# Editing a minibinder against a Pseudomonas type III secretion effector

The surface covered by the binder is a patchwork of helices and loops, with charged side chains lying among hydrophobic ones. It belongs to a type III secretion effector protein from Pseudomonas, and the sequence shown may be a single domain of it.

Target sequence: MAITLNVSYPPLSKQTDAYTIKNPQQVTNAFTITEASEAADTLKLGDQEKISQLKEFLKDYDMTSISTAELKKVGRRLFDDGMISERAFGMFISGDGASDANGRQTNTHVKFNGIALFNEQLEDTVAYFKTDPRISKRDGAMDHLQSMVEANQAINALAYFVKSTHSNLSVNERA

The binder is a 70-residue minibinder built from strands and connecting loops.

Starting sequence: MRVRVFRYDDDDGLTLFNIWIYDGDDLVAYAEVFQRESDEPPTVTIDDDEVTVTYRNLDGDLVTRRFRVR

A model of the two together, with the target as the first chain:
């Protein structure tokens, strides 16, 4: 039996619309990173050249005002460089979830707060898992949750580097 | 059993498929599949209480995943 690709992605109970961010101004949460060493560890960055290259790549991005198209480009760079897993990369590709009736992404240039988006999607998934304790035991359910956790860790590490005012961050922030 | 498949492209030749497998209204399995856009999409086969997902992964290897619903 061949697979039909015309089914919309359902974040828990949503259909084809973009996820509606409840707190679009919120930039801090349980994943917020304030230390350079934590941000570097999160993205598996072991040397200053890689950190500098990442900061140069990120110079025109803002994790709090970002589109699905931009998330895809950022995610692809991180994945190709080994900074995130395939699992986390999937969250960057899917973005805000906006899709047409055939399950294809739409409105990929609409900007949103990516930090809020990733955190709220995770919180909604956790809430869904709480509705029935058997949900978390199904094949792939914990992998999906892990994808969201890793994506939250990654986007907060990126946000740290975007906001960093230290061109020589490694000298002052490595433990 | 029902299968819902969602497709997301990274615009650089990769495709992500999110595959949700239901027994009635109950989610019983979930799979994420990455492959090259040029490859055939995943094949999902349902036989009684077993779902099989077959696809060519990013390395070009044919992969088979099996899910038992009980």
């Amino acid at each position: 039996m061949a697979i039909t690709l015309n089914v919309s992605y359902p974040p828990l109970s949503k259909q084809t619309d973009a996820y509606t961010i409840k707190n679009p101004q919120q930039v801090t949460n349980a994943f917020t990173i304030t230390e350079a060493s934590e941000a570097a560890d999160t993205l598996k960055l072991g040397d200053q050249e890689k950190i500098s290259q990442l900061k140069e790549f990120l110079k025109d991005y803002d994790m709090t005002s970002i589109s699905t198209a931009e998330l895809k480009k950022v995610g692809r760079r991180l994945f190709d460089d080994g900074m995130i897993s395939e699992r986390a990369f999937g969250m960057f590709i899917s973005g805000d979830g906006a899709s047409d009736a055939n399950g294809r992404q739409t409105n990929t240039h609409v900007k949103f707060n990516g930090i809020a988006l990733f955190n709220e999607q995770l919180e909604d998934t956790v809430a869904y898992f709480k509705t029935d304790p058997r949900i978390s035991k199904r094949d792939g359910a914990m992998d999906h949750l892990q994808s969201m956790v890793e994506a939250n860790q990654a986007i907060n590490a990126l946000a740290y580097f975007v906001k960093s005012t230290h061109s020589n961050l490694s000298v002052n922030e490595r433990a | 059993m029902r299968v819902r498949v969602f497709r997301y492209d990274d615009d650089d030749g990769l495709t992500l498929f999110n595959i949700w497998i239901y027994d009635g209204d109950d989610l019983v399995a979930y799979a994420e599949v990455f492959q090259r856009e040029s490859d055939e999409p995943p094949t999902v086969t349902i036989d009684d209480d077993e779902v099989t997902v077959t696809y060519r992964n990013l390395d070009g290897d044919l992969v088979t995943r099996r899910f038992r619903v009980r």

All structures and binding outcomes here come from computation, not from measurement. A script chooses the edits, and each variant is made from and compared with the incumbent, the best design up to that point.

1. What does V3W do in the binder's first strand? It leaves the ranking about level, and the starting design remains the incumbent. Binder Val3 has no consistent partner, whereas the larger tryptophan rests against target Leu5 and the binder shifts position. An added hydrophobic contact evidently need not bring a predicted gain.

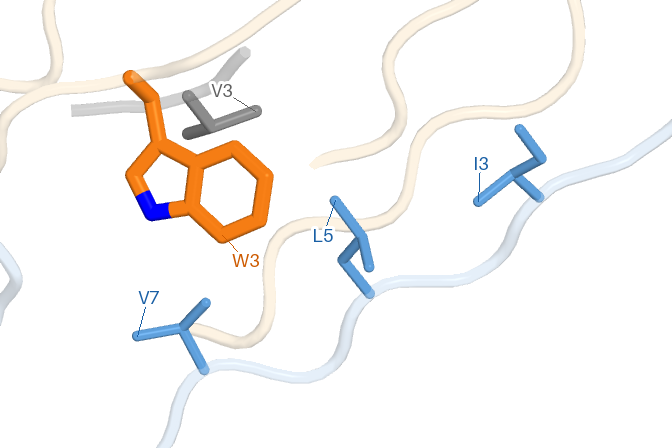
V3W near target Ile3, Leu5 and Val7, with the old side chain in gray, the new one in orange and target residues in blue. Throughout, dashed lines are the polar contacts of just the one model drawn; only those that persist from model to model count as bonds in the text.

2. How do D10I, in the loop after the first strand, and Y30N, in the third strand, fare together? They rank far lower and are dropped. In the incumbent, binder Asp10 forms a salt bridge with target Arg76 and lies against Ile93, while binder Tyr30 covers target Gly140 and His144. The variant cannot be placed reliably on the target. Losing the charge, the aromatic ring or both could be responsible.

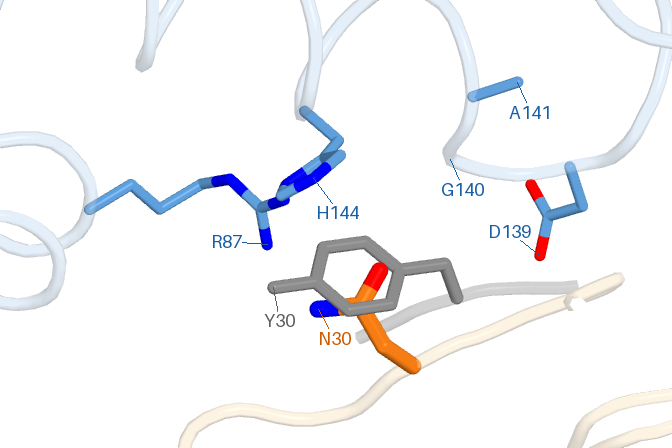
Y30N beside target Asp139, Gly140, Ala141 and His144.

3. What follows from the loop edits D10G and L58E? A large predicted loss follows, so neither stays. Glycine has no side chain to pair with target Arg76 and may loosen the loop. Binder Leu58 grazes target Glu86, so a glutamate there could meet repulsion. With no dependable model of this complex, both explanations remain inferences.

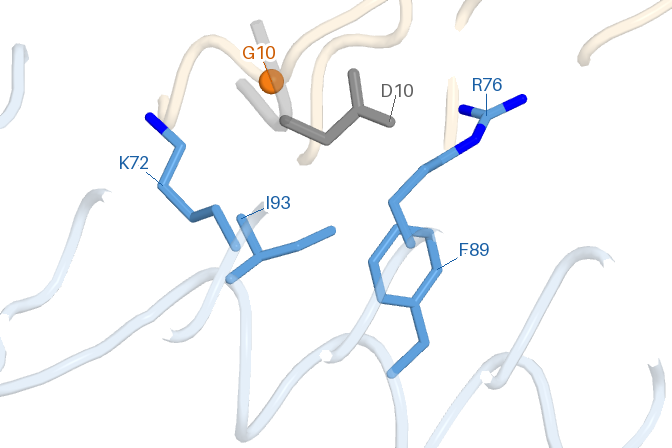
D10G with target Lys72, Arg76, Phe89 and Ile93.

4. Where does V3E, in the first strand, rank when joined by the loop edit D10Y? The pair ranks lower and is set aside. Binder Val3 has no steady contact to lose, but tyrosine cannot reproduce the salt bridge to target Arg76, and the binding position becomes uncertain. Isoleucine, glycine and tyrosine at binder position 10 all appear in losing variants, which suggests that the aspartate matters, although each comes with a second edit.

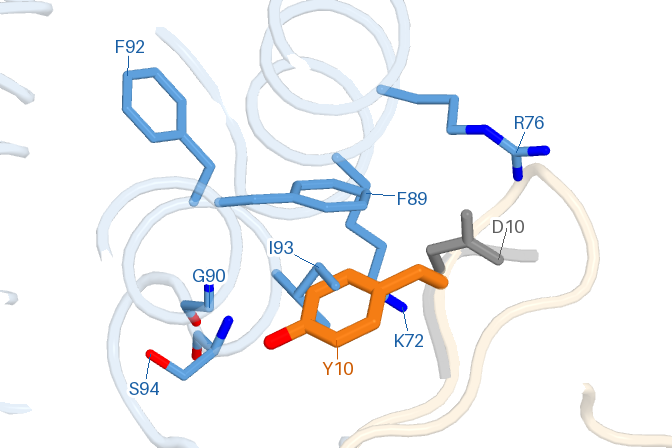
D10Y, overlaid on the earlier design's pose, near target Lys72, Arg76, Phe89 and Ile93.

5. What happens with D12A, further along the same loop? This edit is predicted to stabilize the complex greatly, and the variant becomes the incumbent. Binder Asp12 only brushes target Arg76, but Ala12 hydrogen-bonds to it through the backbone as the binder settles into a shifted position. Trimming an acid from a run of aspartates may ease repulsion within the loop and let its main chain approach the arginine.

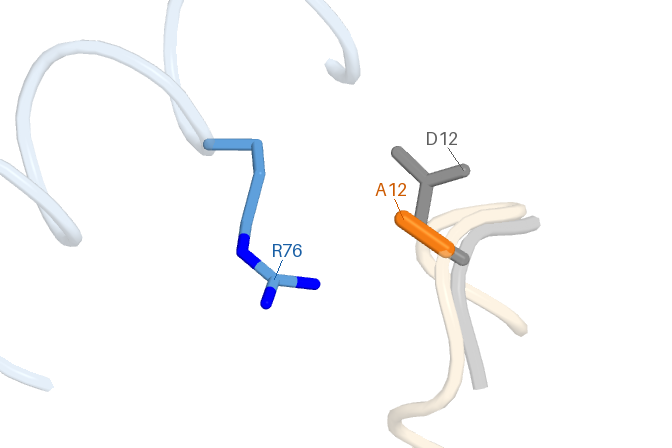
D12A next to target Arg76.

6. What is the effect of L58Y, in a loop, with R66P, in the sixth strand? The combination is computed to be unfavorable and is not kept. Both binder positions are peripheral: residue 58 trades a glancing contact with target Glu86 for one with Arg76, and residue 66 stays at the fringe of target Asp139. Elsewhere, binder Asp11 loses a salt bridge to target Lys72, binder Leu14 leaves target Arg76, and binder Ala12 leans on that arginine without its hydrogen bond. These indirect changes may account for the loss.

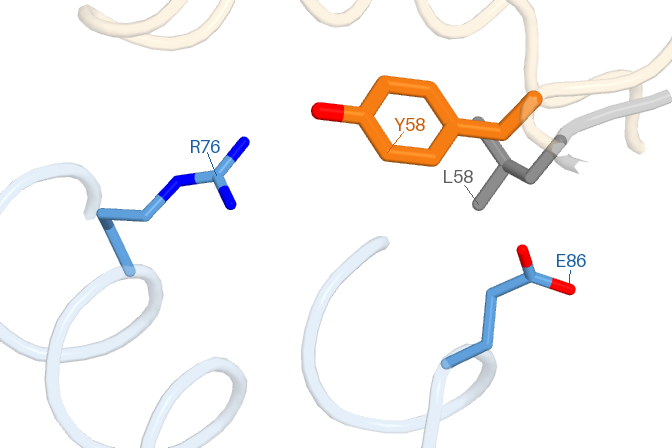
L58Y with target Arg76 and Glu86.

7. How does the design respond to the loop edit D11F plus N18I in the second strand? It is expected to be a much weaker binder, so the incumbent stands. Phenylalanine removes the charge that pairs binder Asp11 with target Lys72, while isoleucine replaces an amide just within reach of target Ser94. No convincing bound arrangement emerges. The missing salt bridge is a plausible cause, though the edits are not separated.

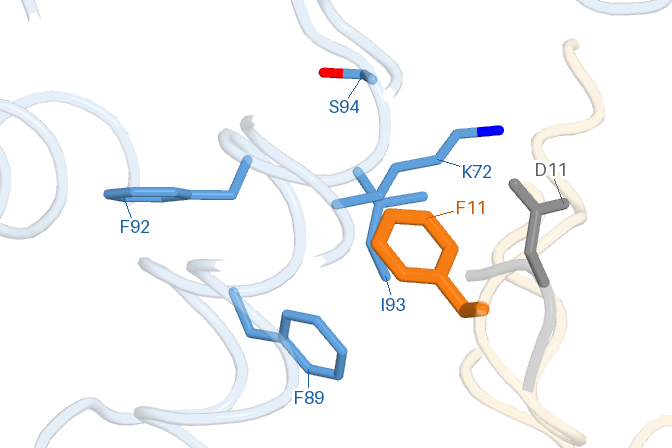
D11F, superimposed on the earlier design's pose, with target Lys72, Phe89, Ile93 and Ser94.

8. What comes of I46L in the fourth strand and R66F in the sixth? They are predicted to destabilize the complex sharply and are discarded. Binder Ile46 shares a main-chain hydrogen bond with target Ile3, whereas leucine merely skims target Met1, Ala2 and Ile3. Binder Phe66 finds no steady partner in place of the arginine's faint contact with target Asp139. New hydrogen bonds from binder Tyr30 and Glu32 to target His144 and Ser147, respectively, apparently fail to compensate.

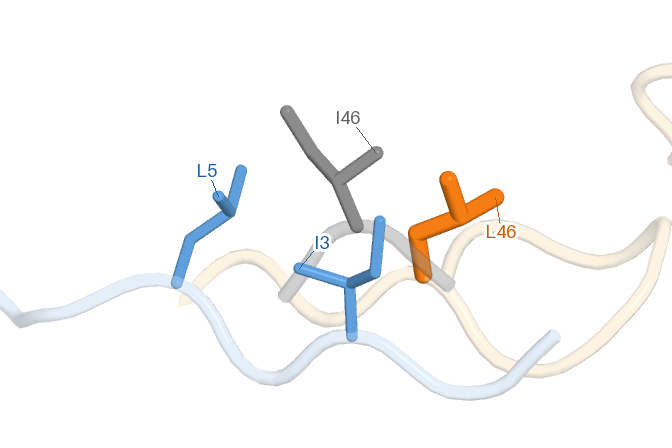
I46L beside target Ile3 and Leu5.

9. What does Y8F, which removes a hydroxyl in the first strand, bring? It brings a predicted loss, and tyrosine stays. The ring still meets target Ser94 and Gln105 but no longer Ile93. Binder Ala12 loses its hydrogen bond to target Arg76, and binder Leu14 and Phe34 lose their packing against target Arg76 and Phe89, respectively. Although hydrogen bonds to target Tyr128 and Ser147 appear, the hydroxyl may help seat the neighboring loop.

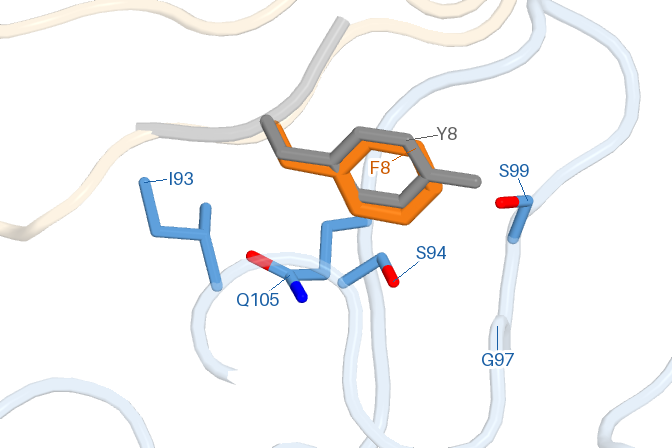
Y8F among target Ile93, Ser94, Gly97 and Gln105.

10. How does a variant with D9L in the first strand and L16H in the second compare? It ranks far lower and goes no further. In the incumbent, the backbone of binder Asp9 hydrogen-bonds to target Lys72, and binder Leu16 sits on target Gly90 and Ile93. The variant's placement is unresolved. Polar histidine may suit that nonpolar patch poorly, but this pair cannot show which edit is at fault.

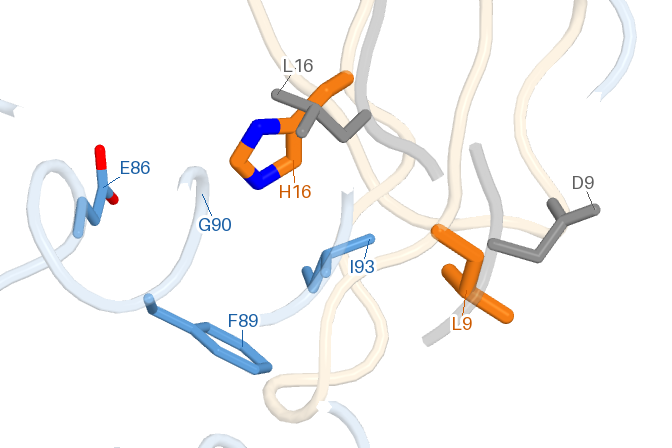
D9L and L16H, laid onto the earlier design's pose, with target Glu86, Phe89, Gly90 and Ile93.

11. What about the loop edit G13H on its own? It is computed to be highly unfavorable, so glycine is retained. Binder Gly13 makes only marginal contact with target Arg76, and the variant has no trustworthy bound model, so contacts do not explain the result. The turn may need a backbone shape that glycine adopts more easily than histidine.

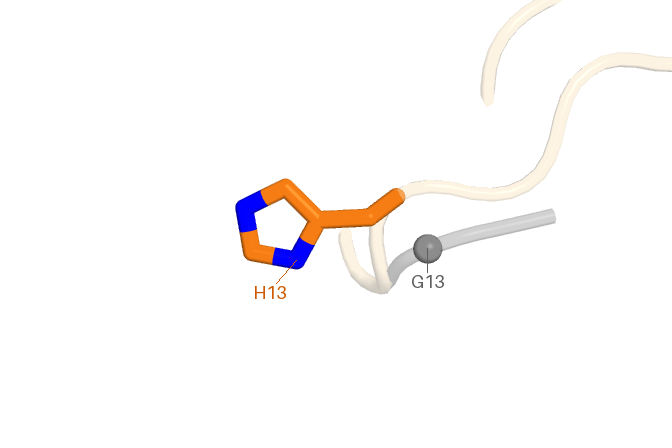
G13H, with no target residue near enough to be drawn.

12. What results from F6Y in the first strand and D11E in the adjoining loop? The result is a large predicted loss, and both are left behind. Binder Phe6 nestles against target Leu12, Ser99 and Gly103, and tyrosine exchanges that packing for a hydrogen bond to target Thr16. Binder Glu11 preserves the salt bridge to target Lys72, and further hydrogen bonds form to target Thr4, Val7 and Ser147. The lost packing seems the likelier cost, though the longer acid may contribute.

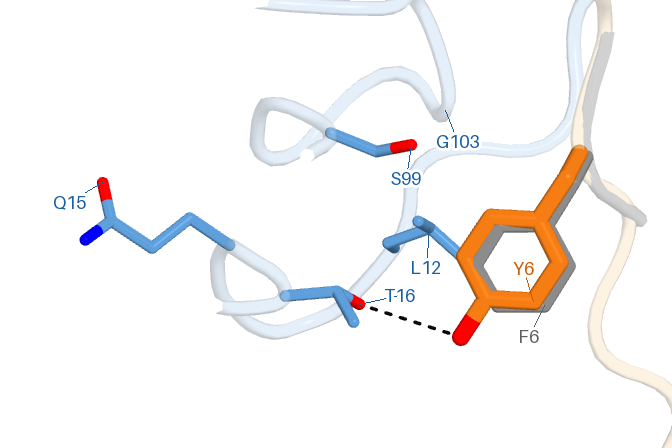
F6Y with target Leu12, Thr16, Ser99 and Gly103.

13. How does F17V in the second strand perform alongside I46L in the fourth? A far weaker binder is expected, and the incumbent holds. Valine removes the ring that binder Phe17 sets against target Tyr9, while leucine alters the residue whose backbone bonds to target Ile3. The complex cannot be modelled with confidence. I46L now features in two large losses, which makes it suspect without isolating it.

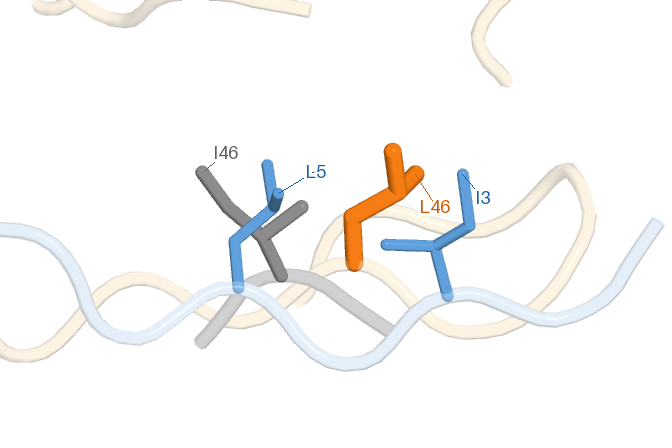
I46L near target Ile3 and Leu5.

14. What do R7E in the first strand and V28N in the third change? They give a predicted gain, and both enter the incumbent. Binder Arg7 holds a positive charge close to target Arg104, and glutamate turns that pairing into a salt bridge. It gives up packing with target Tyr9 but keeps the main-chain hydrogen bond to target Gly103 and adds one to Gln105. Binder Val28 rests on target Arg138, whereas asparagine only grazes Arg138 and Asp139. The charge reversal is the more natural explanation, although it is not tested alone.

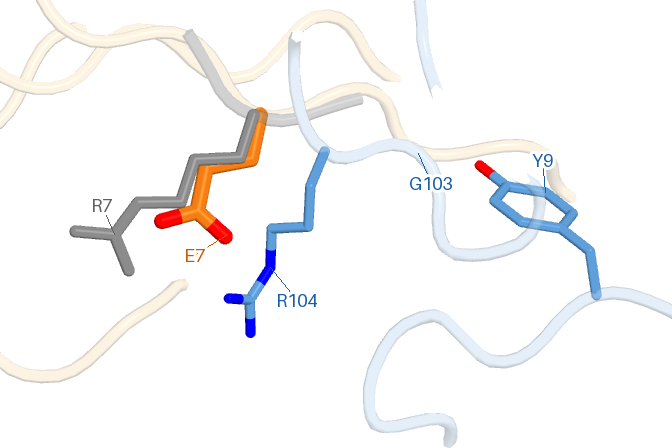
R7E beside target Tyr9, Gly103 and Arg104.

15. What does the first-strand edit D9L do by itself? It is predicted to destabilize the complex severely and is rejected. Binder Asp9 bonds to target Lys72 through its backbone, which leucine could in principle also do, yet no reliable binding position is found. That contact alone therefore does not explain the loss. The aspartate may shape the adjacent loop or complement the positive charge nearby.

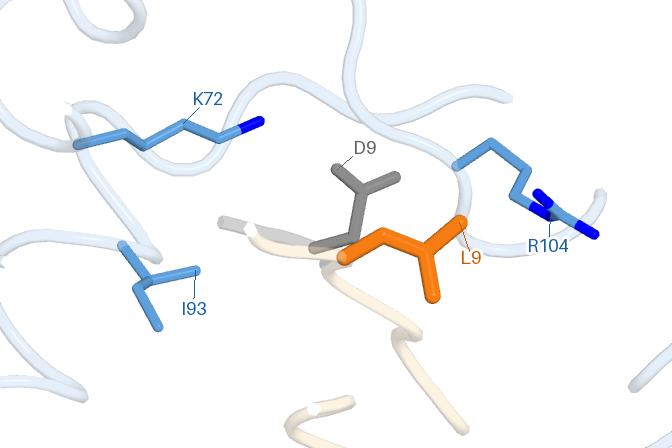
D9L with target Lys72, Ile93 and Arg104.

16. Where do Y30W and F34V, both in the third strand, leave the design? It ranks higher and takes over as the incumbent. Binder Trp30 keeps the tyrosine's main-chain bond to target Asp139 and its contacts with Gly140 and His144, and also reaches target Tyr128, Phe129, Arg138 and Ala141. Binder Val34 retains target Glu86 but releases Phe89, Gly90 and Ile93. As the binder shifts, its Leu14 meets target Phe89, its Leu16 meets target Ser94, and its Glu32 hydrogen-bonds to target His144, which binder Trp20 leaves. The broader ring probably fills its site better, though the smaller valine may help permit the move.

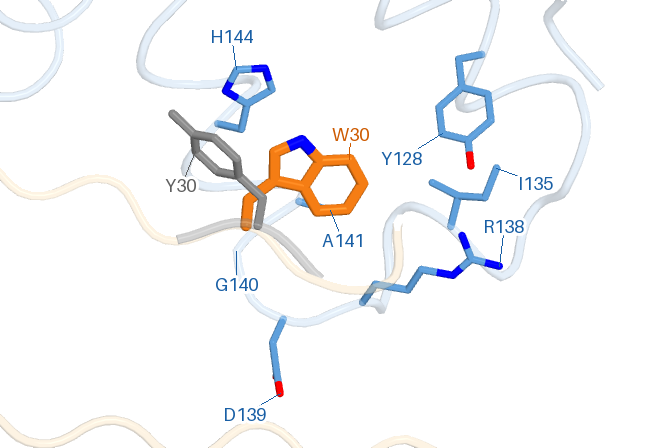
Y30W among target Tyr128, Arg138, Asp139, Gly140, Ala141 and His144.

17. How is L14I, in the second strand, received? The prediction is essentially unchanged, and leucine stays. Either side chain lies against target Arg76 and Phe89, suggesting that this spot accepts both hydrophobic shapes. Binder Phe6 slips off target Gly103 and binder Trp20 off target Tyr9, at no evident cost.

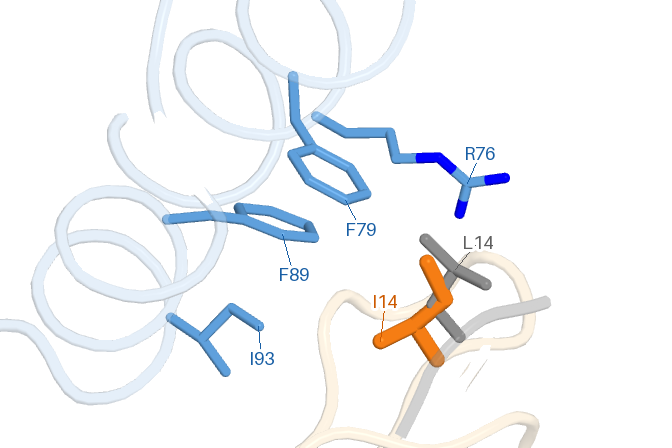
L14I with target Arg76, Phe79, Phe89 and Ile93.

18. What is the outcome of W20Q and Y22F, both in the second strand? The variant is expected to be a weaker binder and is not adopted. Binder Trp20 lies across target Tyr9 and Pro10, whereas glutamine makes no lasting contact, and binder residue 22 has no steady partner in either form. The binder moves, bringing its Glu32 against target His144 and its Ile46 against target Leu5. Aromatic faces pair well with proline, so losing the tryptophan probably outweighs those additions.

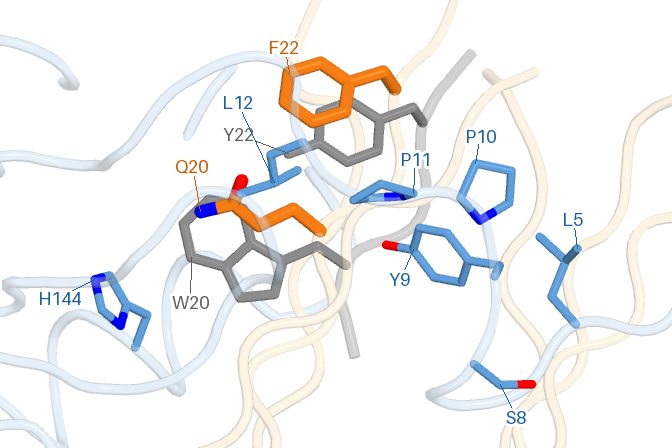
W20Q and Y22F with target Leu5, Tyr9, Pro10 and His144.

The best design overall is variant 16, which carries R7E, D12A, V28N, Y30W and F34V. It ranks far higher than the starting design, and its interface is modelled with confidence.

Final sequence: MRVRVFEYDDDAGLTLFNIWIYDGDDLNAWAEVVQRESDEPPTVTIDDDEVTVTYRNLDGDLVTRRFRVR

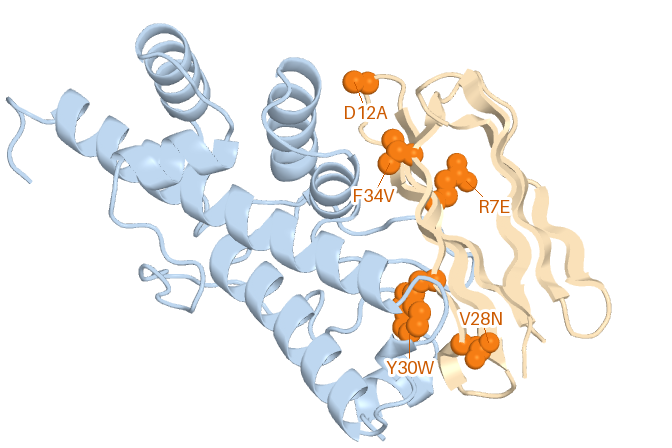
The whole final complex, with the target in pale blue, the binder in pale orange and side chains that differ from the start as orange spheres.

What does this target want from a binder? The predictions favor acids placed to meet its basic residues: binder Glu7, Asp10 and Asp11 pair with target Arg104, Arg76 and Lys72, respectively. Support for these comes from paired edits. Single edits give firmer evidence for the surrounding binder residues, favoring tyrosine at 8, aspartate at 9, alanine over aspartate at 12 and glycine at 13.

Around this charged stretch, the predictions favor hydrophobic packing. Binder Phe6 lies against target Pro10, Ser99 and Gly103, and aliphatic side chains at binder positions 14 and 16 cover the target helix bearing Phe89 and Ile93. Binder Trp20 rests on target Tyr9 and Pro10, while binder Trp30, introduced together with Val34, spans the site lined by target Tyr128 and His144.

The models argue against stripping the acids from binder positions 9 to 11, putting a bulky residue at 13, or making 6, 16 and 20 more polar, and they suggest keeping isoleucine at 46. They also discourage trading established contacts for extra hydrogen bonds, since several variants gain such bonds and still rank lower.